The target is a fibronectin type-III domain of human ephrin type-A receptor 6, a receptor tyrosine kinase.

Target sequence: APSLIGVVRKDWASQNSIALSWQAPAFSNGAILDYEIKYYEKEHEQLTYSSTRSKAPSVIITGLKPATKYVFHIRVRTATGYSGYSQKFEFETGDE

The binder is a 112-residue nanobody, starting from this sequence: EVQLVESGGGLVQAGGSLRLSCVASGIKSNLDYMAWYRQPPGNERDWVATIIRERTQEADSVKGRFTVSRDNAKNTLYLQMNSLEPEDTATYYCWDIRRQIWGQGTLVTVSS

In silico complex, binder last:
């Protein structure tokens, strides 16, 4: 199985978007197909779980509420399956 | 209106090199969040390389052979492709991550 995604960085945020990047896993058992990014609004933890996919080790998440904290975690998909999810990261959108 | 126009594709023998360019028009800021993707014939678009501010990453399949760079004075993103293999045959697209726009693509064909 691929190694876990380690550090996820916030590259920037607007009032409705957050740009994230990370390092591809150190070890994978085959070609990386994509990454799955799961996220939810911190104050609505169990009710608004969302996901998206990216083939690059980066993503922009849009459609977010301003001045709002979101929790993210990421896993990698290969031909042989998924890694576990990374640790959770909290990032906040901007005001305005 | 922002537009991305790729150029530099063509036919090359295996082991050769090409440099692709992606010229951005209508952009008023630096090209800090850019990527290259490629679409092999009959397949989906796959990620090739990303440049975010000062950091670059390349897909494992091209690491050590392809280098992404930019020249902000010329509003141009580059992909230097060395040691080309037939499996590199694809249409190459630049992608503006921040603005979420694609270029039109430039075809690279690597013959054995």
């Amino acid at each position: 199985a691929p190694s876990l995604i380690g550090v996820v960085r916030k590259d920037w945020a607007s009032q409705n978007s957050i740009a994230l990047s990370w390092q591809a896993p150190a070890f994978s058992n085959g070609a990386i197909l994509d990454y799955e990014i799961k996220y939810y609004e911190k104050e609505h933890e169990q009710l608004t779980y969302s996901s998206t996919r990216s083939k690059a080790p980066s993503v922009i998440i849009t459609g977010l509420k301003p001045a709002t904290k979101y929790v993210f975690h990421i896993r990698v998909r290969t031909a042989t399956g998924y890694s576990g999810y990374s640790q959770k990261f909290e990032f906040e959108t901007g005001d305005e | 209106e922002v537009q991305l126009v790729e150029s530099g594709g063509g036919l090359v023998q295996a082991g050769g090199s090409l440099r692709l360019s992606c010229v951005a028009s209508g952009i008023k800021s630096n090209l800090d969040y850019m990527a290259w993707y490629r679409q092999p014939p009959g397949n989906e678009r796959d990620w090739v390389a990303t440049i975010i501010r000062e950091r670059t990453q390349e897909a494992d399949s091209v690491k050590g052979r392809f280098t992404v760079s930019r020249d902000n004075a010329k509003n141009t993103l580059y992909l230097q492709m060395n040691s080309l293999e037939p499996e590199d045959t694809a249409t190459y697209y630049c992608w503006d991550i921040r603005r979420q726009i694609w270029g039109q693509g430039t075809l690279v064909t690597v013959s054995s």

The site on the target lies mostly on strands, with charged Arg9 and Asp11, polar Ser21 and Ser58, and hydrophobic Trp12 and Ile60, joined by loop residues Trp22 and Lys55 to Pro57. Numbering runs sequentially along each chain, not by an antibody scheme. All structures and effects on binding here come from a structure prediction model, so they are presumably sensible estimates, but none is a measurement.

At the start, the nanobody's framework residues 44 to 47 meet the target's Lys55 loop. Tyr33 in CDR1 lies against target Asp11 and Trp12, CDR2 gathers around Asp11 and reaches Trp22, and CDR3 touches Trp12 and Ile60. Each mutant of the nanobody is compared with the baseline, the best design so far.

What happens when Ile52Tyr, Arg53Asn, Arg55Gln and Ile97Val are made together?

Prediction: Computed binding drops sharply. In the baseline, the three CDR2 residues all engage target Asp11, through packing, a backbone hydrogen bond and a salt bridge respectively, while Ile97 rests on target Ile60. The mutant cannot be placed reliably, and the blame cannot be divided among its mutations.

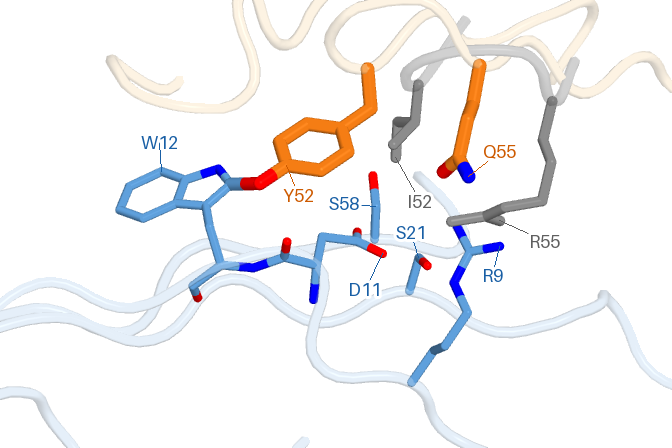
Ile52Tyr and Arg55Gln near target Arg9, Asp11 and Ser21, with old side chains gray, new ones orange and target residues blue. Only one of the repeated predictions is pictured each time, with dashes for its possible hydrogen bonds; some don't hold up in repeat predictions, and the text doesn't count them.

How does Ile97Met fare in CDR3?

Prediction: It is expected to strengthen binding, and becomes the baseline. Isoleucine packs against target Ile60, while methionine keeps that contact and adds target Ser58. A longer, flexible hydrophobic chain probably covers this strand better than a short, branched one.

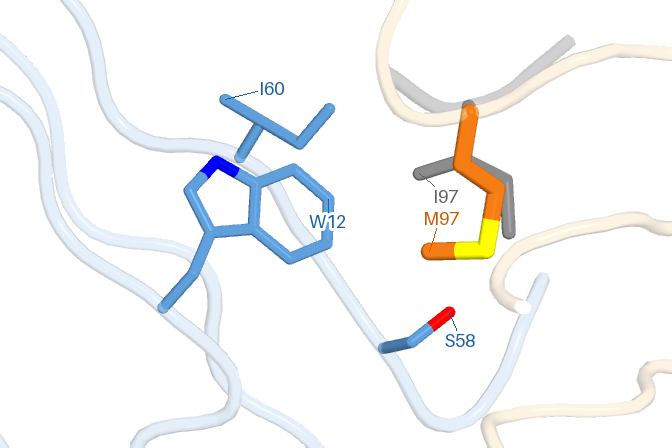
Ile97Met with target Trp12, Ser58 and Ile60.

What does Ile52Thr do in CDR2?

Prediction: Modelled binding is much weaker. Ile52 only grazes target Asp11, Ser21 and Ser58 in this baseline, and threonine makes no lasting contact. Elsewhere, nanobody Glu54 gains a salt bridge to target Arg9 and Gln57 leaves target Gln23. Such light contacts hardly explain so large a loss; isoleucine may help shape the loop.

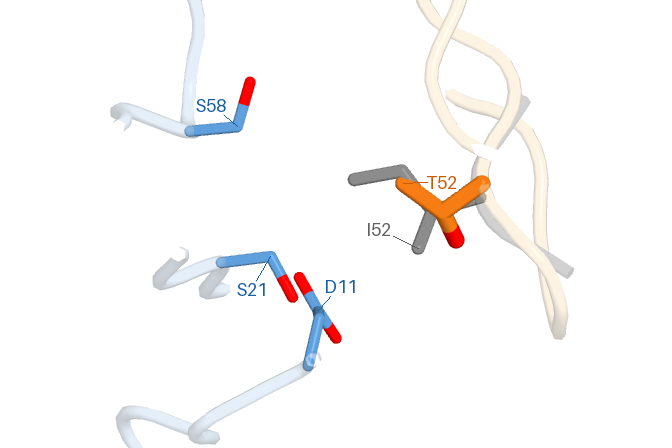
Ile52Thr with target Asp11, Ser21 and Ser58.

What comes of combining Tyr33Ala, Ile52Leu, Arg53Gly and Met97Leu?

Prediction: The set is computed to be severely damaging, and no dependable complex emerges. Tyr33 and Arg53 both hydrogen-bond to the target's Asp11 backbone in the baseline, and Tyr33 also packs against Asp11 and Trp12. Removing two large side chains may hollow out the interface, though the two leucines could contribute as well.

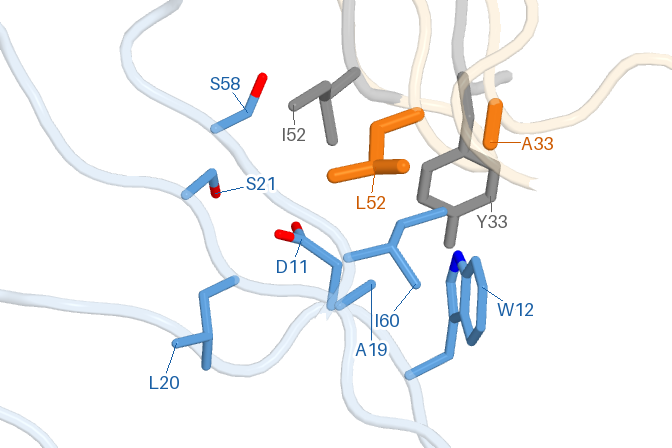
Ile52Leu and Tyr33Ala near target Asp11, Trp12, Ser21 and Ile60.

How do Arg55Tyr, Gln57Trp, Arg98Trp and Gln100Leu perform as a group?

Prediction: They are expected to weaken binding greatly, leaving the nanobody's position uncertain. The baseline residues span the site: Arg55 at target Asp11 and Ser21, Gln57 at the Trp22 and Ala24 backbone, Arg98 at Trp12 and Gln100 at Ile60. Bulkier or more hydrophobic replacements probably cannot reproduce the polar contacts among these.

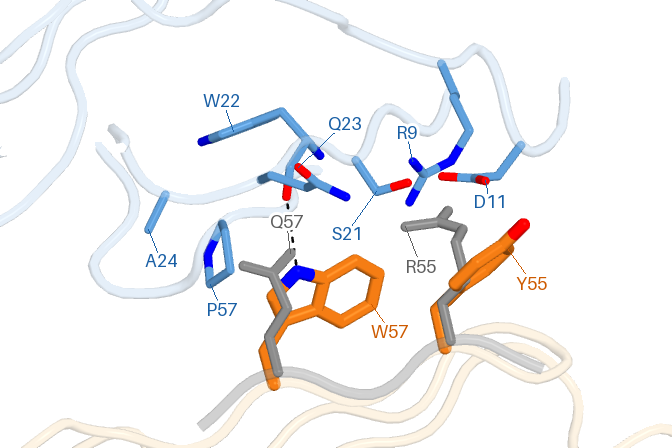
Gln57Trp and Arg55Tyr near target Asp11, Ser21, Trp22 and Pro57.

What about Arg55Tyr alone?

Prediction: Computed binding goes down. Arginine forms a salt bridge with target Asp11 and a hydrogen bond with Ser21, whereas tyrosine settles on nothing. Arg55 does sit near the target's positive Arg9, but its favorable contacts seem to outweigh that repulsion.

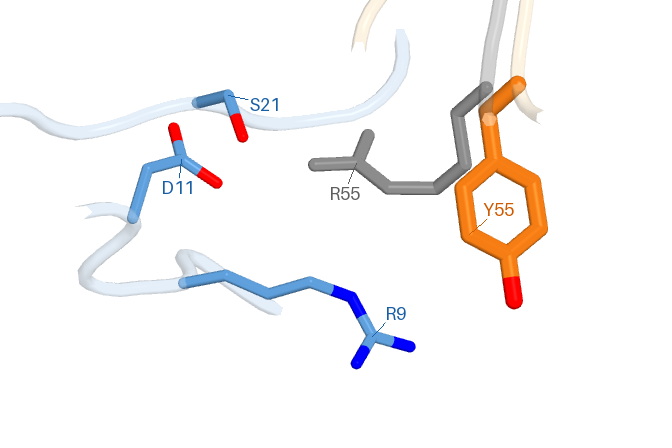
Arg55Tyr with target Arg9, Asp11 and Ser21.

And Arg98Trp by itself?

Prediction: This mutation is predicted to weaken binding. Both side chains lie against target Trp12, so the contacts do not explain the decline. Offering one aromatic ring to another is no guarantee of a better fit.

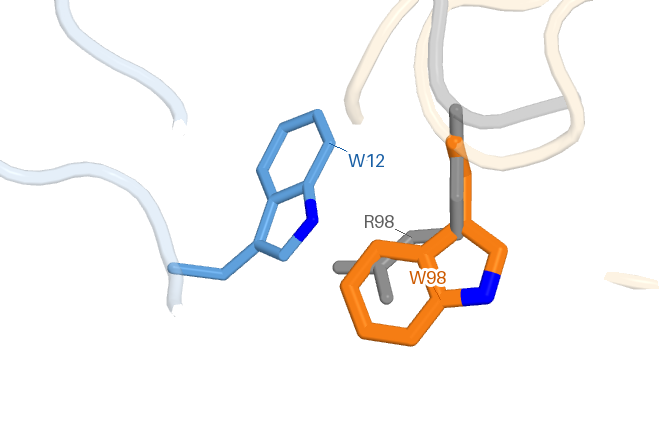
Arg98Trp with target Trp12.

What is the effect of Arg55His?

Prediction: It is damaging in the model. The nanobody loses arginine's bonds to target Asp11 and Ser21, and histidine merely brushes target Arg9. Shorter and mostly uncharged at neutral pH, it presumably lacks the reach and charge for the job, and the baseline keeps Arg55.

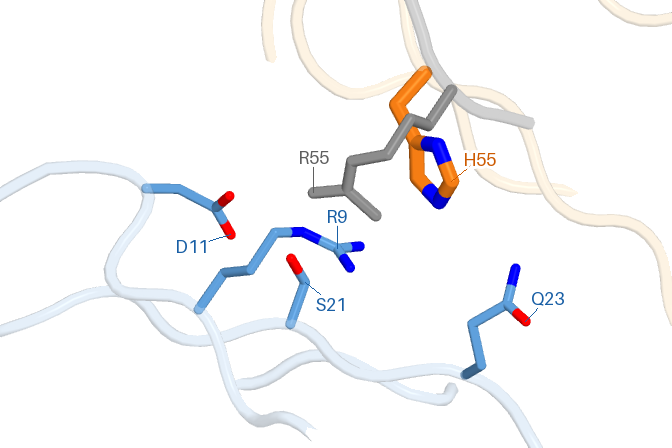
Arg55His with target Arg9, Asp11, Ser21 and Gln23.

How does the nanobody respond to Gln57Leu?

Prediction: Its computed binding falls. Gln57 in CDR2 hydrogen-bonds to the backbone of target Trp22 and Ala24, and packs against Gln23 and Pro57. Leucine retains only a faint touch on Pro57. Exposed backbone needs a polar partner, which likely explains why a hydrocarbon of similar size falls short.

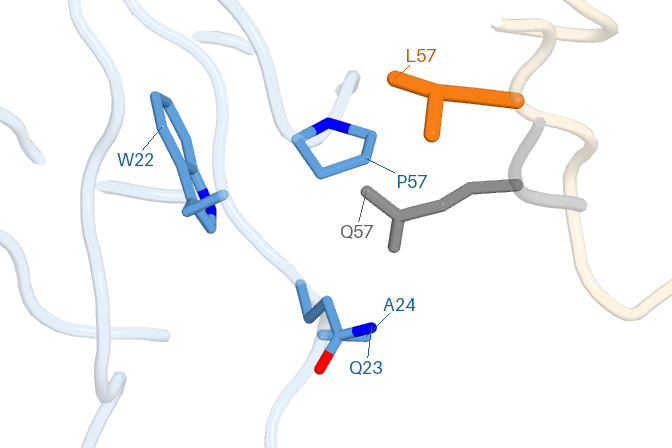
Gln57Leu with target Trp22, Gln23, Ala24 and Pro57.

What follows from Lys28Gly, Tyr33Phe, Arg98Leu and Gln100Arg together?

Prediction: The combination is expected to be advantageous, and all four mutations enter the baseline. Phe33 gives up tyrosine's hydrogen bond and packing at target Asp11, and lies against Trp12 and Ile60. Leu98 covers that same pair, where arginine reaches only Trp12. Arg100 trades glutamine's packing on Ile60 for a hydrogen bond to target Thr62.

Nanobody position 28 makes no lasting contact either way, and Gln57 loses its hold on target Gln23 and Ala24. A better hydrophobic cluster around Trp12 and Ile60 is a plausible cause, but no single mutation can claim the gain.

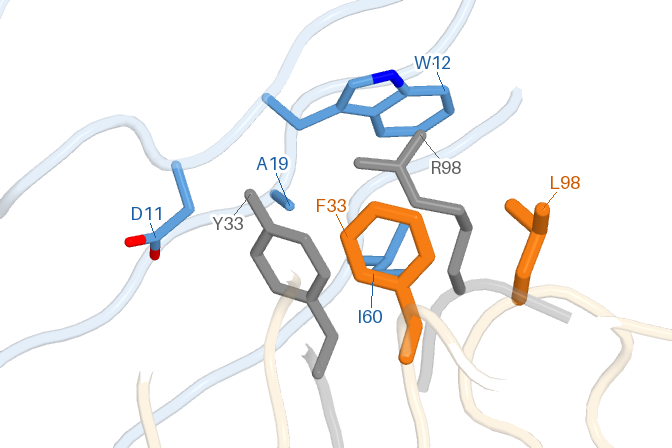
Tyr33Phe and Arg98Leu near target Asp11, Trp12, Ala19 and Ile60.

What does Leu31Val do in CDR1?

Prediction: It is tolerated in the model, with binding essentially unchanged. Neither side chain engages the target consistently. A hydrogen bond appears between nanobody Thr50 and target Ser58 without evident benefit, and the baseline keeps Leu31.

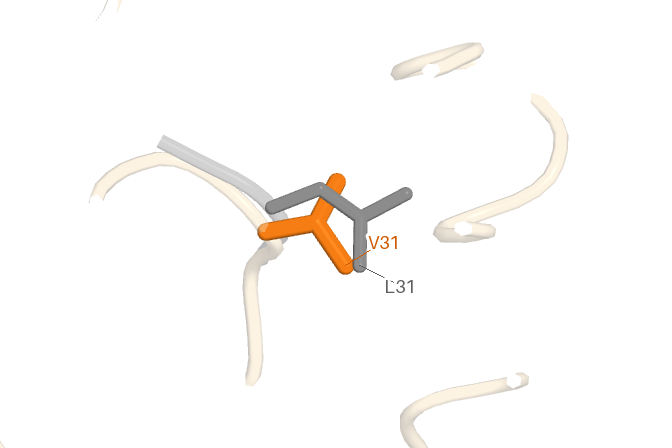
Leu31Val, with no target residue near enough to be drawn.

Where does Arg53Leu lead?

Prediction: Computed binding goes down. The arginine's hydrogen bond to the target's Asp11 backbone gives way to leucine packing on Trp12, and nanobody Arg100 loses its bond to target Thr62. The added hydrophobic contact apparently does not repay the polar losses.

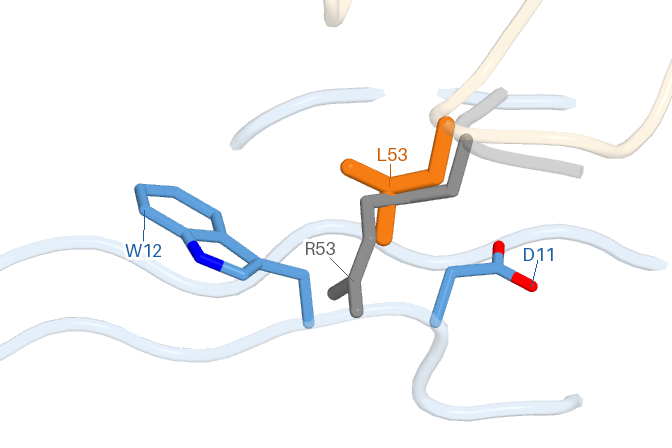
Arg53Leu with target Asp11 and Trp12.

How does a mutant with Ile52Val, Arg53Ser, Arg55Ser and Arg100Leu compare?

Prediction: Its modelled binding is far weaker. Val52 still packs against target Asp11, but the serines lose the arginines' bonds to Asp11 and Ser21, and Leu100 skims Ile60 instead of bonding to Thr62. Nanobody Phe33 and Leu98 also leave target Ile60, while Phe33 and Gln57 pick up contacts elsewhere. The combined loss of polar anchors and hydrophobic cover probably accounts for the fall.

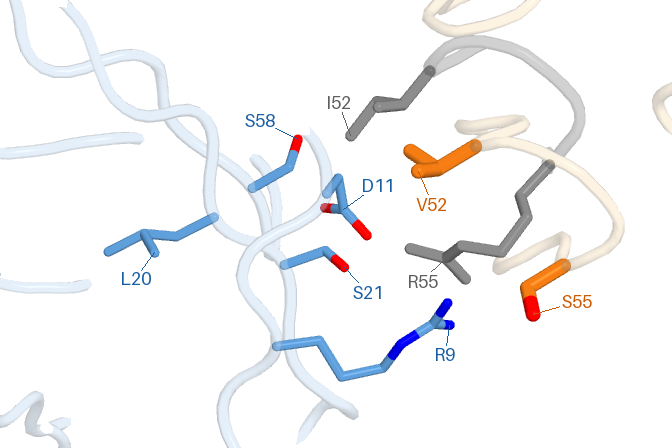
Ile52Val and Arg55Ser near target Arg9, Asp11, Ser21 and Ser58.

What results from Phe33Ile, Arg53Tyr, Arg55Lys and Arg100Lys?

Prediction: The set is expected to weaken binding severely. Ile33 keeps phenylalanine's partners, while Tyr53 moves from the target's Asp11 backbone to hydrogen-bond and pack with Trp12. Lys55 stays near target Arg9 without bonding to Asp11 or Ser21, Lys100 hardly reaches Thr62, and Met97 leaves target Ser58. Positive charge alone may not replace arginine's longer, forked side chain, though neither lysine is tested separately.

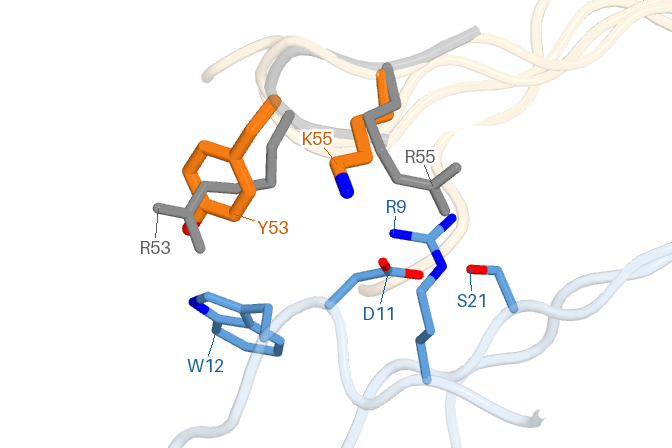
Arg55Lys and Arg53Tyr near target Arg9, Asp11, Trp12 and Ser21.

What about Phe33Leu, Thr50Ile, Arg53Tyr and Arg100Ser in one mutant?

Prediction: Computed binding falls steeply. Leu33 loses target Ile60 and only skims Asp11 and Trp12, while Ile50, like threonine, makes glancing contacts. Tyr53 preserves the hydrogen bond to the target's Asp11 backbone, but Ser100 makes none to Thr62. Gln57 regains target Ala24, and framework Asp46 loses its salt bridge to target Lys55. With losses so scattered, no one cause stands out.

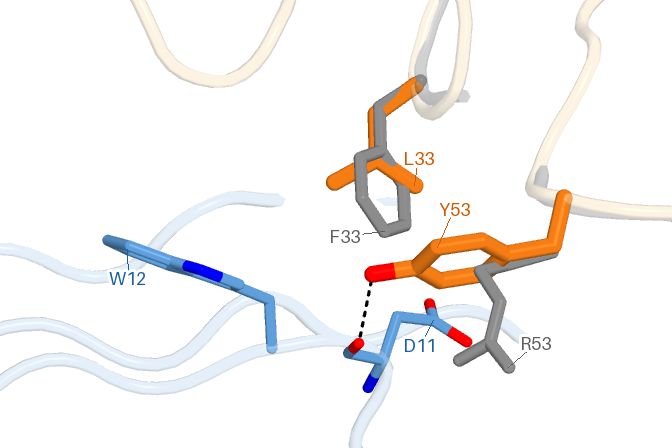
Arg53Tyr and Phe33Leu near target Asp11 and Trp12, with the old binder laid onto the new pose.

What happens with Phe33Pro?

Prediction: It is highly damaging in the model. Proline still touches target Trp12 and Ile60, although nanobody Arg55 loses its hydrogen bond to target Ser21. The contacts explain little of so large an effect; proline's small ring may fill the space poorly, or its constrained backbone may distort CDR1.

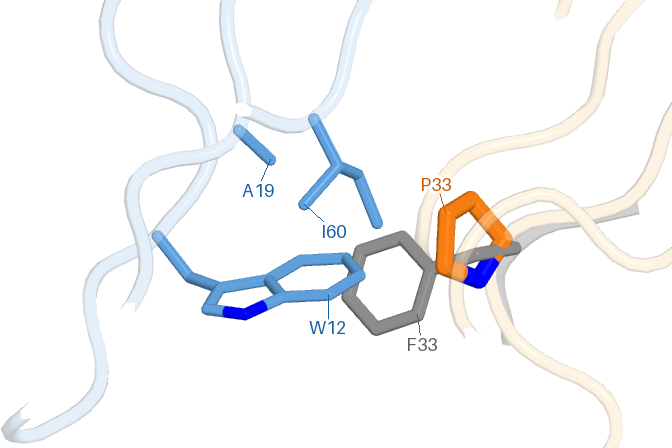
Phe33Pro with target Trp12, Ala19 and Ile60.

How do Ile52Asn, Gln57Met, Met97Phe and Arg100Gln fare together?

Prediction: Binding is expected to be much weaker. Asn52 hydrogen-bonds to target Asp11 and packs against Trp12, but Met57 swaps the Trp22 backbone bond for packing on Pro57. Phe97 sits loosely where methionine covers target Ser58 to Ile60, and Gln100 does not hold Thr62. Framework Asp46 also parts from target Lys55. New contacts from nanobody Phe33 and Thr50 around target Ser58 apparently cannot make up the difference.

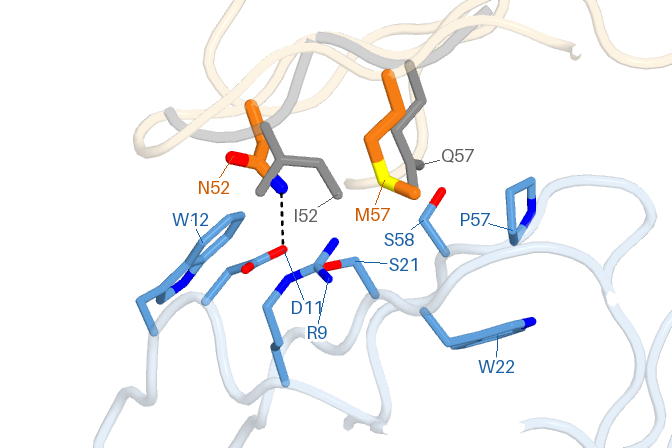
Gln57Met and Ile52Asn near target Asp11, Trp12, Trp22 and Pro57.

What does Ile52His do?

Prediction: Computed binding goes down sharply. Histidine replaces isoleucine's packing on target Asp11 with a hydrogen bond and touches Ser58, while nanobody Arg100 loses target Thr62. The local contacts look favorable and do not explain the result. As with threonine, the loop may need isoleucine's particular shape and hydrophobicity.

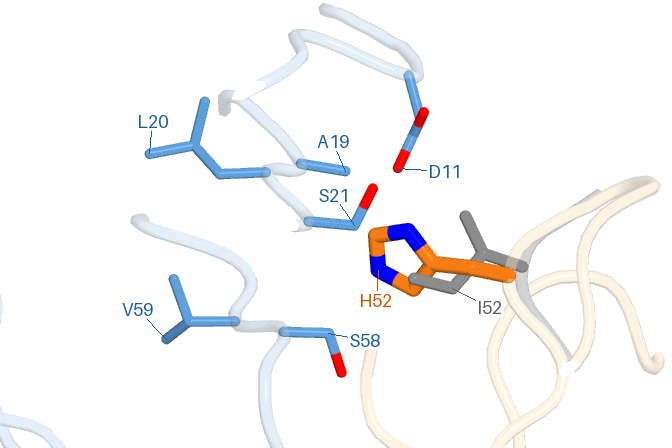
Ile52His with target Asp11, Ser21 and Ser58.

What is the effect of Leu98Lys?

Prediction: It is expected to weaken binding. Lysine packs against target Trp12 and Ile60 as leucine does, but brings a charge to that hydrophobic patch, and Arg100 again loses its bond to target Thr62. Since tryptophan also fares poorly here, a compact, uncharged side chain seems the best fit.

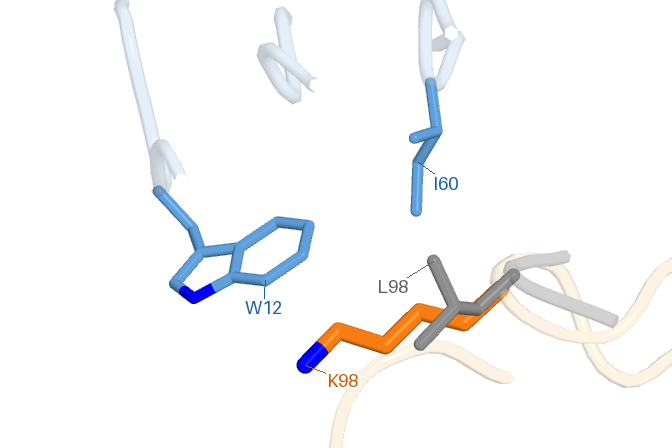
Leu98Lys with target Trp12 and Ile60.

The best design overall carries Lys28Gly, Tyr33Phe, Ile97Met, Arg98Leu and Gln100Arg. It is predicted to bind far better than the starting nanobody, with a confidently modelled interface.

Final sequence: EVQLVESGGGLVQAGGSLRLSCVASGIGSNLDFMAWYRQPPGNERDWVATIIRERTQEADSVKGRFTVSRDNAKNTLYLQMNSLEPEDTATYYCWDMLRRIWGQGTLVTVSS

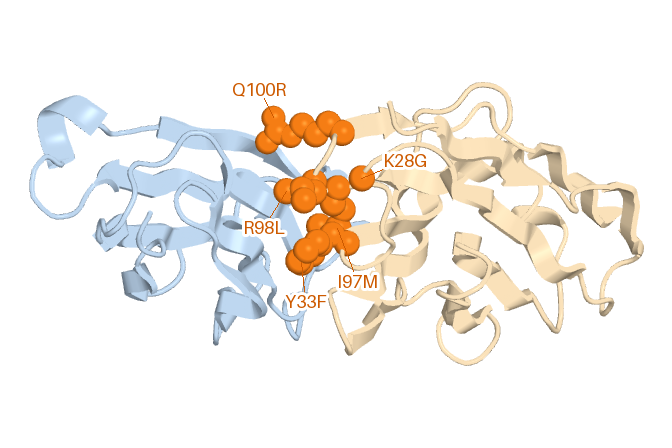
The final complex, with the target pale blue, the binder pale orange and side chains that differ from the start as orange spheres.

So what does this target want from a binder?

The predictions favor hydrophobic cover for the target's Trp12 and Ile60: phenylalanine at nanobody position 33, flexible methionine at 97 and compact leucine at 98. Beside them, Arg100 bonds to target Thr62. Methionine's gain is shown in isolation, while the other three arrive as part of a group.

In CDR2 they favor the original residues: Ile52 against target Asp11, Arg53 bonding to its backbone, Arg55 bridging Asp11 and Ser21, and Gln57 bonding to the Trp22 backbone. Framework Glu44, Arg45, Asp46 and Trp47 hold the target's Lys55 loop with salt bridges, a backbone hydrogen bond and packing, though no mutant tests them.

The predictions argue against proline at nanobody position 33, threonine or histidine at 52, and lysine or tryptophan at 98. They also discourage exchanging the polar anchors at 53, 55 and 57 for side chains that cannot keep their bonds, even when a new contact appears in return.